A nanobody against a DUF3194 domain-containing protein

The starting design is a nanobody that sits with all three CDR loops against a helical face of its target, a DUF3194 domain-containing protein from Candidatus Bathyarchaeota archaeon. Nothing here is measured in an experiment: all structures and outcomes are computed predictions.

Target sequence: MEKSLPELTPERLEEICLLAEEAARNYVLSRFPAKRVENLNVIVETSVEEQLNITVEVELTLSPLMREADAKKVADEAVKHAFAEVEKYLRELK

Starting nanobody: QVQLVESGGGLVQPGRSLRLSCAASGYGGIIPIMAWYRQAPGKQRELVASILYTGSPNYADSVKGRFTISRDNGKNTVYLQMNSLKPEDTAVYYCNVRFRDYWGQGTQVTVSS

The two are predicted to dock like this:
Amino acid sequence: MEKSLPELTPERLEEICLLAEEAARNYVLSRFPAKRVENLNVIVETSVEEQLNITVEVELTLSPLMREADAKKVADEAVKHAFAEVEKYLRELK
Amino acid sequence: QVQLVESGGGLVQPGRSLRLSCAASGYGGIIPIMAWYRQAPGKQRELVASILYTGSPNYADSVKGRFTISRDNGKNTVYLQMNSLKPEDTAVYYCNVRFRDYWGQGTQVTVSS
């Protein structure tokens, strides 16, 4: 289904990037106490062609007592969560 | 453009509560992130709390457990419930659209006996 984009000024794009970043960060911190998180880096990029394209990358390192597979799983979930939050936000802008 | 109007400040005794409100107008649609900052005399402005449009909050360590941020998306209004106030909470409190240079005029909160 083709949907129209809301007005995507540079300011709006920045707001969308920050929303994605905060949603991903909040998700990770809902799964682990901050003290178990050794590194959390969220990278969000946007481009606008026929439609808005967003990429979200989450780099997550947990304390050595945690499994690496748990970090990978939560990072992937955080990416999906960020997309879901942005998509919902864009629908509510219409 | 966007206008932010804070209210709810005052002079209160330690241990008491205040509720701040900030109404935003002139923003097209729901504001994705709203925040409260504060600035005490001679200090830099610091983040107190922020909240996503979904209601997901984040707090400075100094206010966790005492302050609660909330919002009403229909009104583009953010609130700060401040309980168990301490003298070190004395500051001008500012509402902000977090990643923008849109600030209200601020509301003074003074906690003293």
């Amino acid at each position: 289904m083709e949907k129209s984009l809301p007005e995507l000024t540079p300011e709006r794009l920045e707001e969308i990037c920050l929303l994605a970043e905060e949603a991903a960060r909040n998700y990770v911190l809902s799964r682990f106490p901050a003290k178990r998180v050794e590194n959390l880096n969220v990278i969000v990029e946007t481009s606008v062609e026929e439609q808005l394209n967003i990429t979200v990358e989450v780099e997550l390192t947990l304390s050595p007592l945690m499994r690496e597979a748990d970090a990978k799983k939560v990072a992937d979930e955080a990416v999906k969560h960020a997309f879901a939050e942005v998509e919902k936000y864009l629908r509510e802008l219409k | 453009q966007v206008q932010l109007v804070e209210s709810g400040g005052g002079l209160v005794q330690p241990g008491r509560s205040l509720r701040l409100s900030c109404a935003a107008s002139g923003y097209g649609g729901i504001i994705p992130i709203m925040a409260w900052y504060r600035q005490a005399p001679g200090k830099q402005r610091e983040l107190v709390a922020s909240i996503l449009y979904t209601g997901s909050p984040n707090y400075a360590d100094s206010v966790k457990g005492r302050f609660t941020i909330s919002r009403d998306n229909g009104k583009n209004t953010v609130y700060l419930q401040m309980n168990s106030l301490k003298p070190e909470d004395t500051a001008v409190y500012y509402c902000n659209v977090r990643f923008r240079d849109y600030w209200g005029q601020g509301t003074q909160v003074t906690v003293s006996s």

Numbering runs sequentially along each chain, without an antibody scheme. In CDR1, Tyr27 hydrogen-bonds to the target's Arg12 and Glu15, while Pro32 and Ile33 cover a patch including its Leu18 and Leu19. In CDR2, Leu52 and Tyr53 also meet Leu19, and Tyr53 extends to the target's Glu85, Lys88 and Tyr89. In CDR3, Phe99 rests on the target's Glu15 and Leu18, and Arg98 and Arg100 form salt bridges with its Glu22 and Glu15, respectively. All substitutions are in the nanobody, and each variant is compared with the best design so far, the incumbent.

Variant 1. Y53R/F99R ranks worse. Tyr53 packs against the target's Leu19, Lys88 and Tyr89, and Phe99 against its Glu15 and Leu18. With arginines replacing both rings, the model cannot place the nanobody reliably. Added positive charge may be a poor exchange for packing, even on an acidic surface.

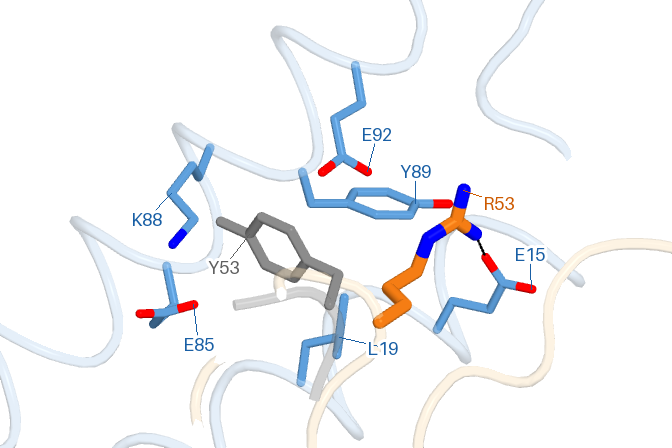
Y53R near the target's Leu19, Glu85 and Tyr89, with the old side chain gray, the new one orange and target residues blue. Only one of the repeated predictions is pictured each time, with dashes for its possible hydrogen bonds; the text counts only contacts that most of the models share.

Variant 2. With F99N/R100F, predicted affinity falls. This CDR3 pair removes the ring on the target's Leu18 and the charge that pairs with its Glu15. No dependable complex emerges, and either change could be responsible.

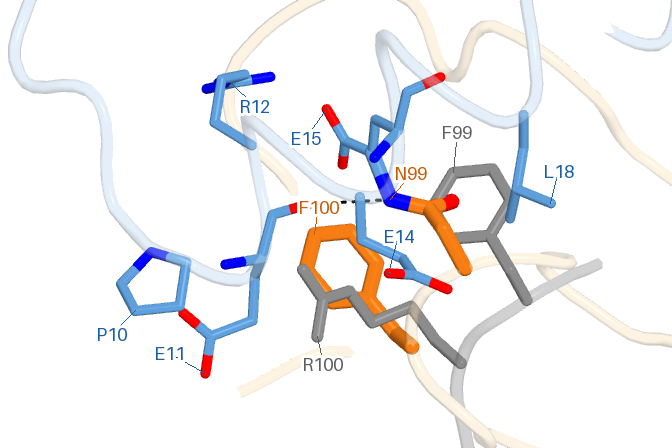
F99N/R100F with the target's Glu11, Glu15 and Leu18.

Variant 3. P32E/S56F is a far poorer predicted binder. Pro32 lies on the target's Leu19 and Tyr89, where a carboxylate would probably be unwelcome, and phenylalanine cannot reproduce the hydrogen bond from Ser56 to the target's Asn26. The binding mode becomes uncertain.

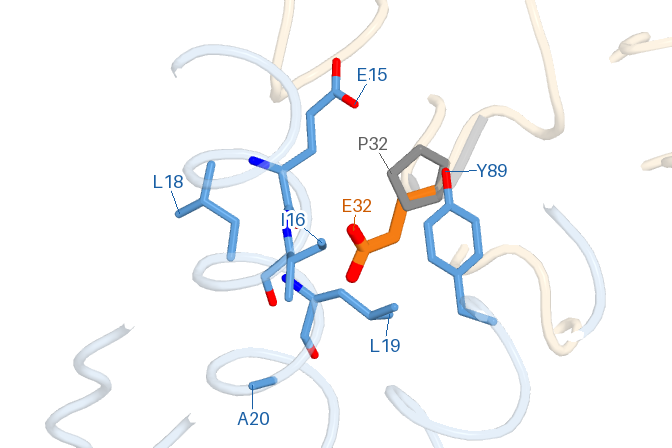
P32E, laid onto the earlier design's pose, near the target's Leu19 and Tyr89.

Variant 4. Y27G/I31M/Y53F ranks about the same. Gly27 gives up the tyrosine's bonds to the target's Arg12 and Glu15, and position 31 makes no lasting contact either way. Phe53 keeps the ring's packing but loses its hydrogen bonds, while the binder's Thr54 gains one to the target's Glu85. The ring at 53 may therefore matter more than its hydroxyl. The incumbent stays.

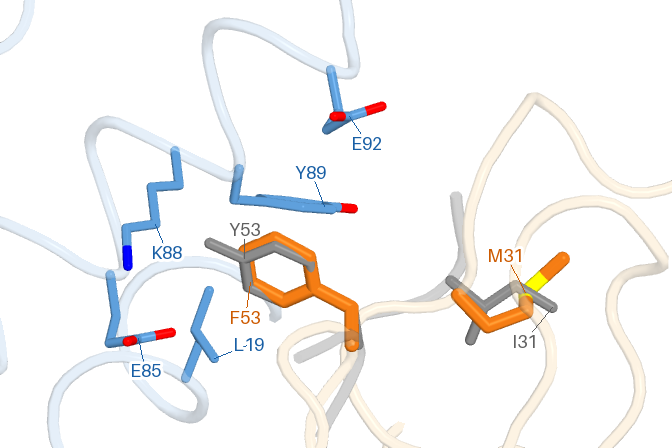
Y53F and I31M with the target's Leu19, Glu85, Lys88 and Tyr89.

Variant 5. Predicted affinity falls sharply with I30M/Y53R, and no clear pose is found. Ile30 bonds to the target's Tyr89 through its backbone, which methionine could also do. That makes the missing ring at 53 the likelier cause, though it is not isolated.

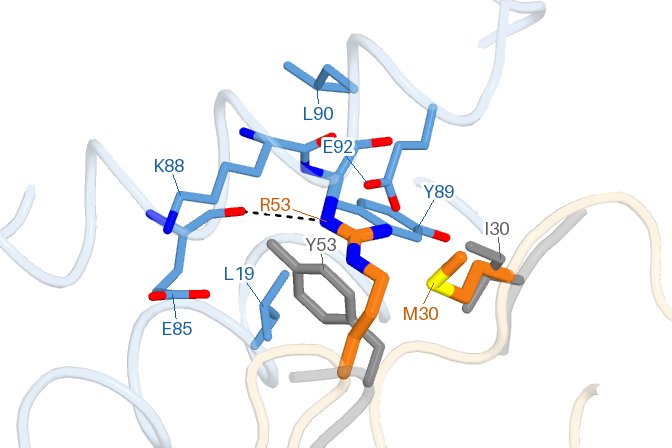
Y53R and I30M with the target's Leu19, Lys88 and Tyr89.

Variant 6. Y53R/R98F/R100P ranks far worse. It removes the CDR2 ring along with the arginines that pair with the target's Glu22 and Glu15, and proline may also distort CDR3. The model settles on no convincing arrangement.

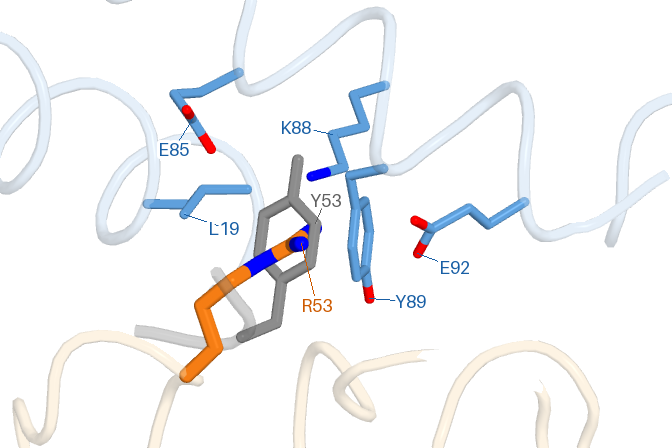
Y53R beside the target's Leu19, Glu85 and Tyr89.

Variant 7. R98A/R100G is also a much poorer predicted binder. Tyr53 is intact this time, yet the placement is again unreliable. Neither new residue can form a salt bridge, which suggests that the target's glutamates need some positive charge from CDR3.

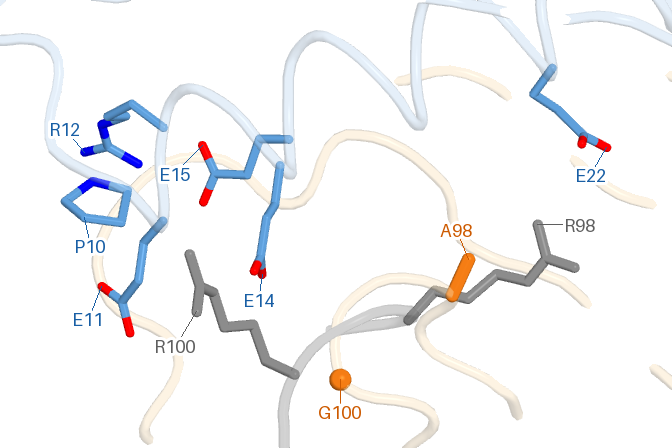
R100G and R98A with the target's Glu11, Glu15 and Glu22.

Variant 8. For Y27H/P32S, predicted affinity drops steeply, and the pose is in doubt. Tyr27 has already been removed, among other changes, without a net cost, so suspicion falls on Pro32. Serine offers less nonpolar surface to the target's Leu19 and Tyr89 and may loosen CDR1, although histidine could contribute too.

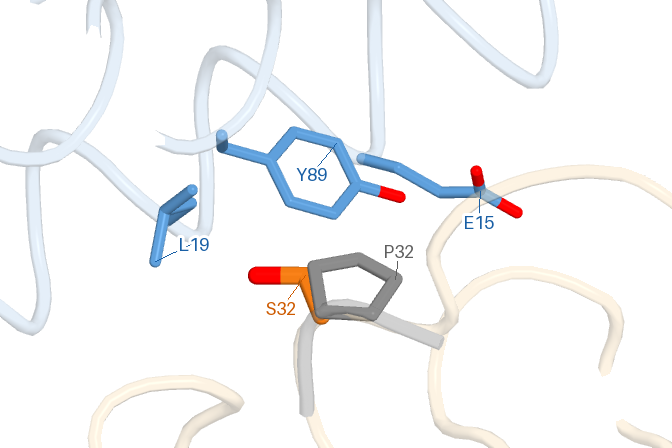
P32S, laid onto the earlier design's pose, near the target's Glu15, Leu19 and Tyr89.

Variant 9. F99H raises predicted affinity and becomes the incumbent. Where phenylalanine packs on the target's Glu15 and Leu18, histidine only grazes Glu14 and Leu18. These contacts do not explain the gain; perhaps a smaller, polar ring suits a leucine flanked by acids.

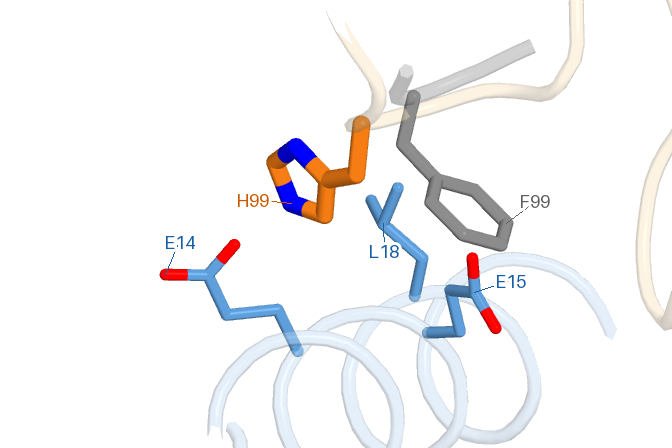
F99H with the target's Glu14, Glu15 and Leu18.

Variant 10. Y53Q/P57Q ranks much worse, with no trustworthy complex. Pro57 only brushes the target's Asn26, though it may help shape CDR2. Glutamine at 53 can hydrogen-bond but lacks a broad face for the target's Leu19 and Tyr89, so lost packing is a plausible cause.

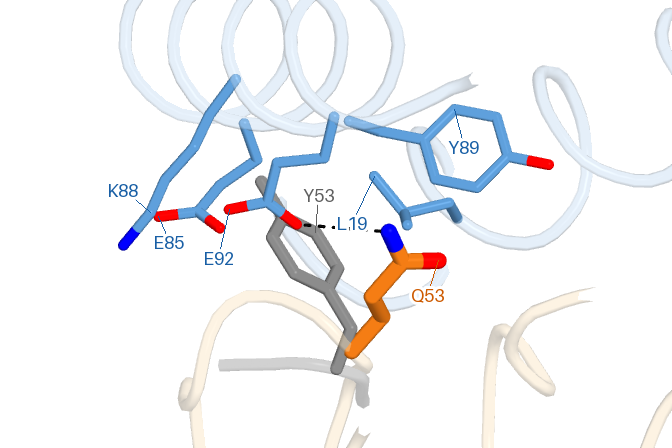
Y53Q near the target's Leu19, Glu85 and Tyr89.

Variant 11. H99Y/R100T gives a far poorer predicted binder that the model cannot dock with confidence. In this incumbent, His99 touches the target only lightly and Arg100 has no persistent partner, so lost contacts explain little. The bulkier ring or the reduced positive charge might be at fault.

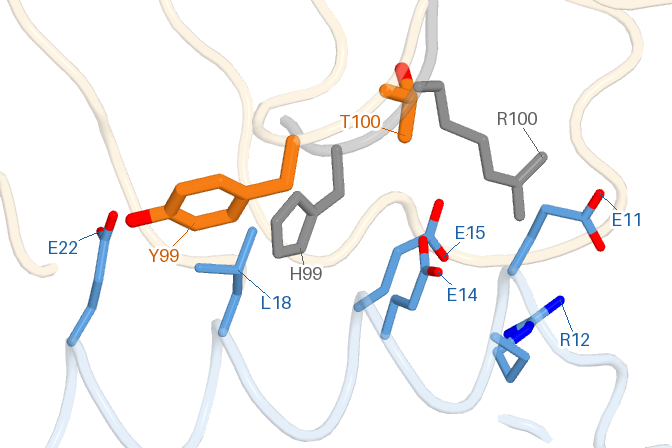
H99Y/R100T, laid onto the earlier design's pose, with the target's Glu11, Glu15 and Leu18.

Variant 12. Y53W/Y102S ranks better and is carried forward. Tryptophan keeps the packing on the target's Leu19, Lys88 and Tyr89 and a hydrogen bond to Glu85, and it also reaches Glu92. The binder's Thr54 gains a bond to Glu85 as well. Position 102 has no stable target contact, so the larger ring is the apparent explanation, though the pair is not separated.

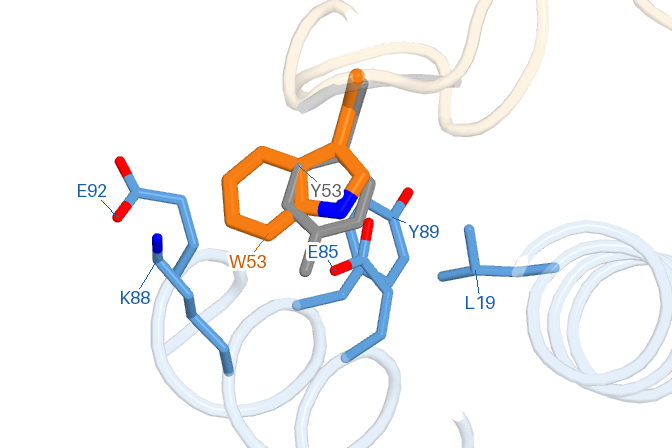
Y53W with the target's Leu19, Lys88, Tyr89 and Glu92.

Variant 13. P57K/R98K leaves predicted affinity essentially unchanged and is not kept. Lys57 stays at the fringe by the target's Asn26, and Lys98 preserves the salt bridge to its Glu22. Either positive side chain seems to serve at 98.

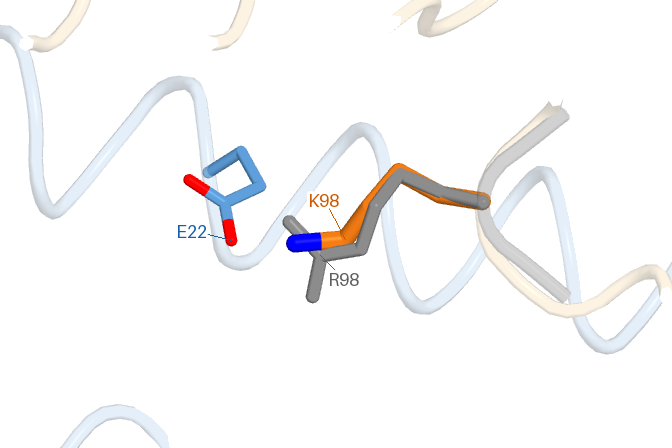
R98K beside the target's Glu22.

Variant 14. G28E ranks level with the incumbent, which stays. Position 28 bonds to the target's Arg12 through its backbone before and after, and the new carboxylate adds no salt bridge. A nearby opposite charge does not guarantee a pairing.

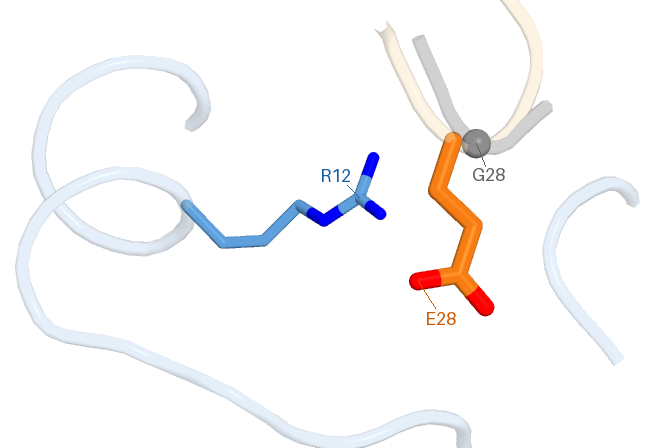
G28E beside the target's Arg12.

Variant 15. I30G is about as good a predicted binder and is set aside. Glycine keeps the backbone bond to the target's Tyr89 and adds one to Arg12. The binder's Trp53 trades packing on the target's Leu19 and Lys88 for a hydrogen bond to Glu92, while Thr54 settles on Lys88. Gains and losses appear to cancel.

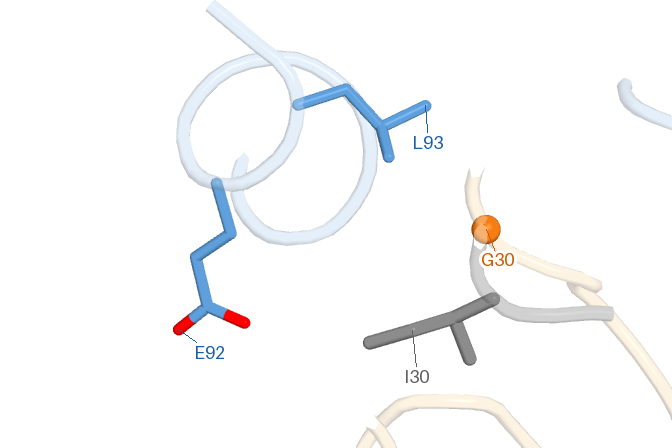
I30G with the target's Glu92 and Leu93.

Variant 16. With I30G/W53Y/R100K, predicted affinity rises, giving a new incumbent. Gly30 retains the backbone bond to the target's Tyr89. The restored Tyr53 now lies on Tyr89, Glu92 and Leu93, and the binder's Thr54 packs on Lys88 and Tyr89, with a backbone bond to Lys88. Lys100 only skims the target's Glu11, where arginine had formed salt bridges to Glu11 and Glu15, and bonds to Arg12 and Asn26 also disappear. The reseated CDR2 may outweigh these losses, but no single substitution can take the credit.

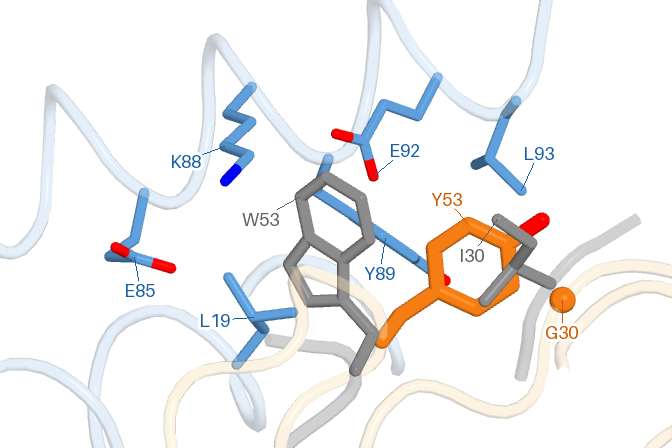
W53Y and I30G with the target's Lys88, Tyr89, Glu92 and Leu93.

Variant 17. Y27H/T54Q ranks far worse. His27 keeps the tyrosine's contacts with the target's Glu15. Gln54, however, loses threonine's hydrogen bonds to the target's Glu85 and Lys88 and its packing on Tyr89, while the binder's Tyr53 leaves Leu93. The longer side chain probably unsettles CDR2.

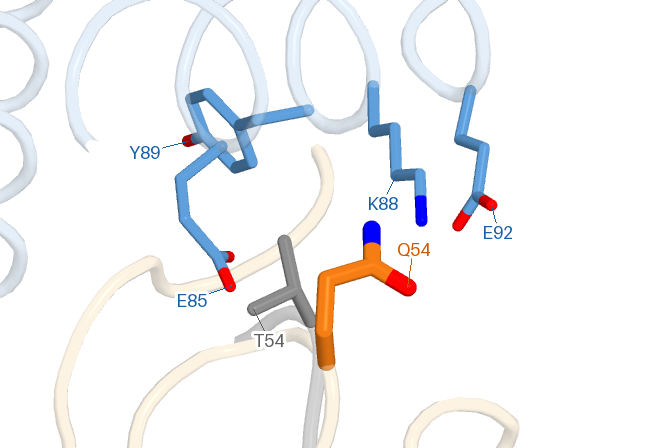
T54Q with the target's Glu85, Lys88 and Tyr89.

Variant 18. Predicted affinity falls a long way with G28I/H99F. Ile28 merely grazes the target's Arg12, and Phe99 packs on Glu15 as well as Leu18. Elsewhere, the binder's Pro32 loses Leu19, and Thr54 loses Tyr89 and its backbone bond to Lys88. Added bulk may shift the whole nanobody, and the result fits the earlier preference for histidine at 99.

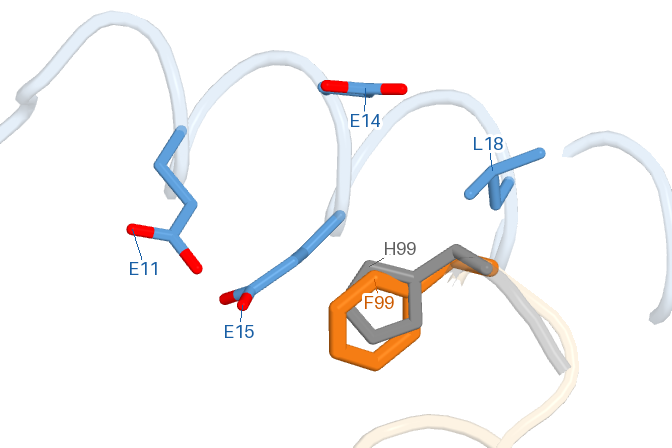
H99F with the target's Glu14, Glu15 and Leu18.

Variant 19. Y27L/S56T is a better predicted binder and replaces the incumbent. Leu27 gives up contact with the target's Glu15, and the binder's His99 gains a hydrogen bond to that glutamate. Thr56 keeps serine's bond to the target's Glu85. The handover at Glu15 or threonine's more restricted shape could account for the gain.

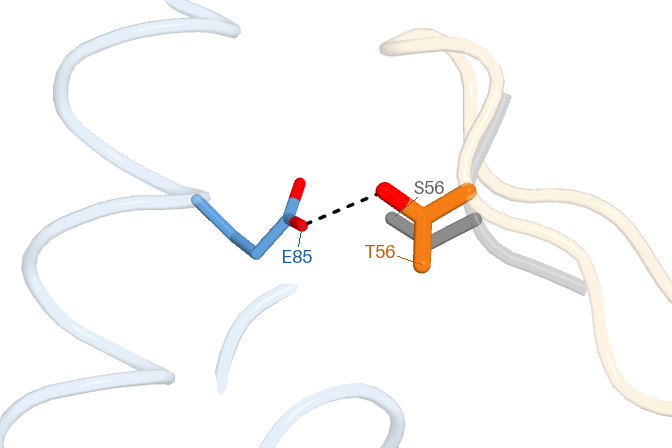
S56T beside the target's Glu85.

Variant 19 is the best design overall. It ranks far better than the start, has a confidently predicted interface, and carries Y27L/I30G/S56T/F99H/R100K/Y102S.

Final nanobody: QVQLVESGGGLVQPGRSLRLSCAASGLGGGIPIMAWYRQAPGKQRELVASILYTGTPNYADSVKGRFTISRDNGKNTVYLQMNSLKPEDTAVYYCNVRHKDSWGQGTQVTVSS

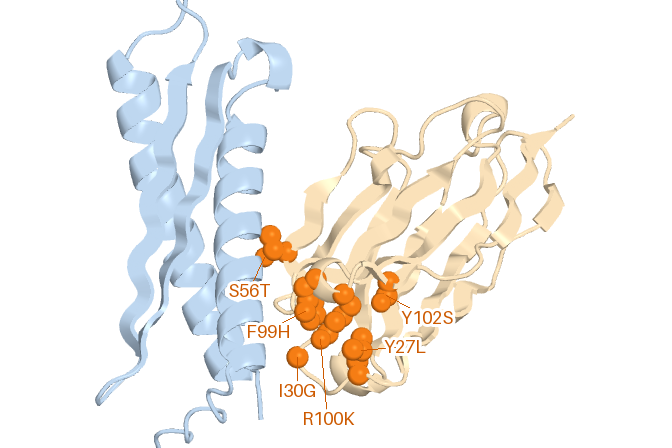
The final complex, with the target pale blue, the nanobody pale orange and side chains that differ from the start as orange spheres.

Against this target, the predictions favor a nonpolar center with polar and charged edges. The binder's Pro32, Ile33 and Leu52 cover the patch around the target's Leu18 and Leu19. Position 53 wants an aromatic ring against the target's Tyr89, and the small hydroxyl side chains at 54 and 56 suit its Glu85. Position 30 contributes through its backbone, so glycine suffices, and 27 need not touch the target. In CDR3, the predictions favor arginine or lysine at 98 for the target's Glu22, histidine at 99 for Glu15 and Leu18, and a positive side chain at 100 near Glu11.

They disfavor arginine or glutamine at 53, polar replacements for Pro32, glutamine at 54, larger rings at 99 and the removal of positive charge from CDR3. Histidine at 27 also appears only in variants that rank far worse. Most of these cautions come from combined substitutions, so they are less certain than the predicted gain from F99H alone.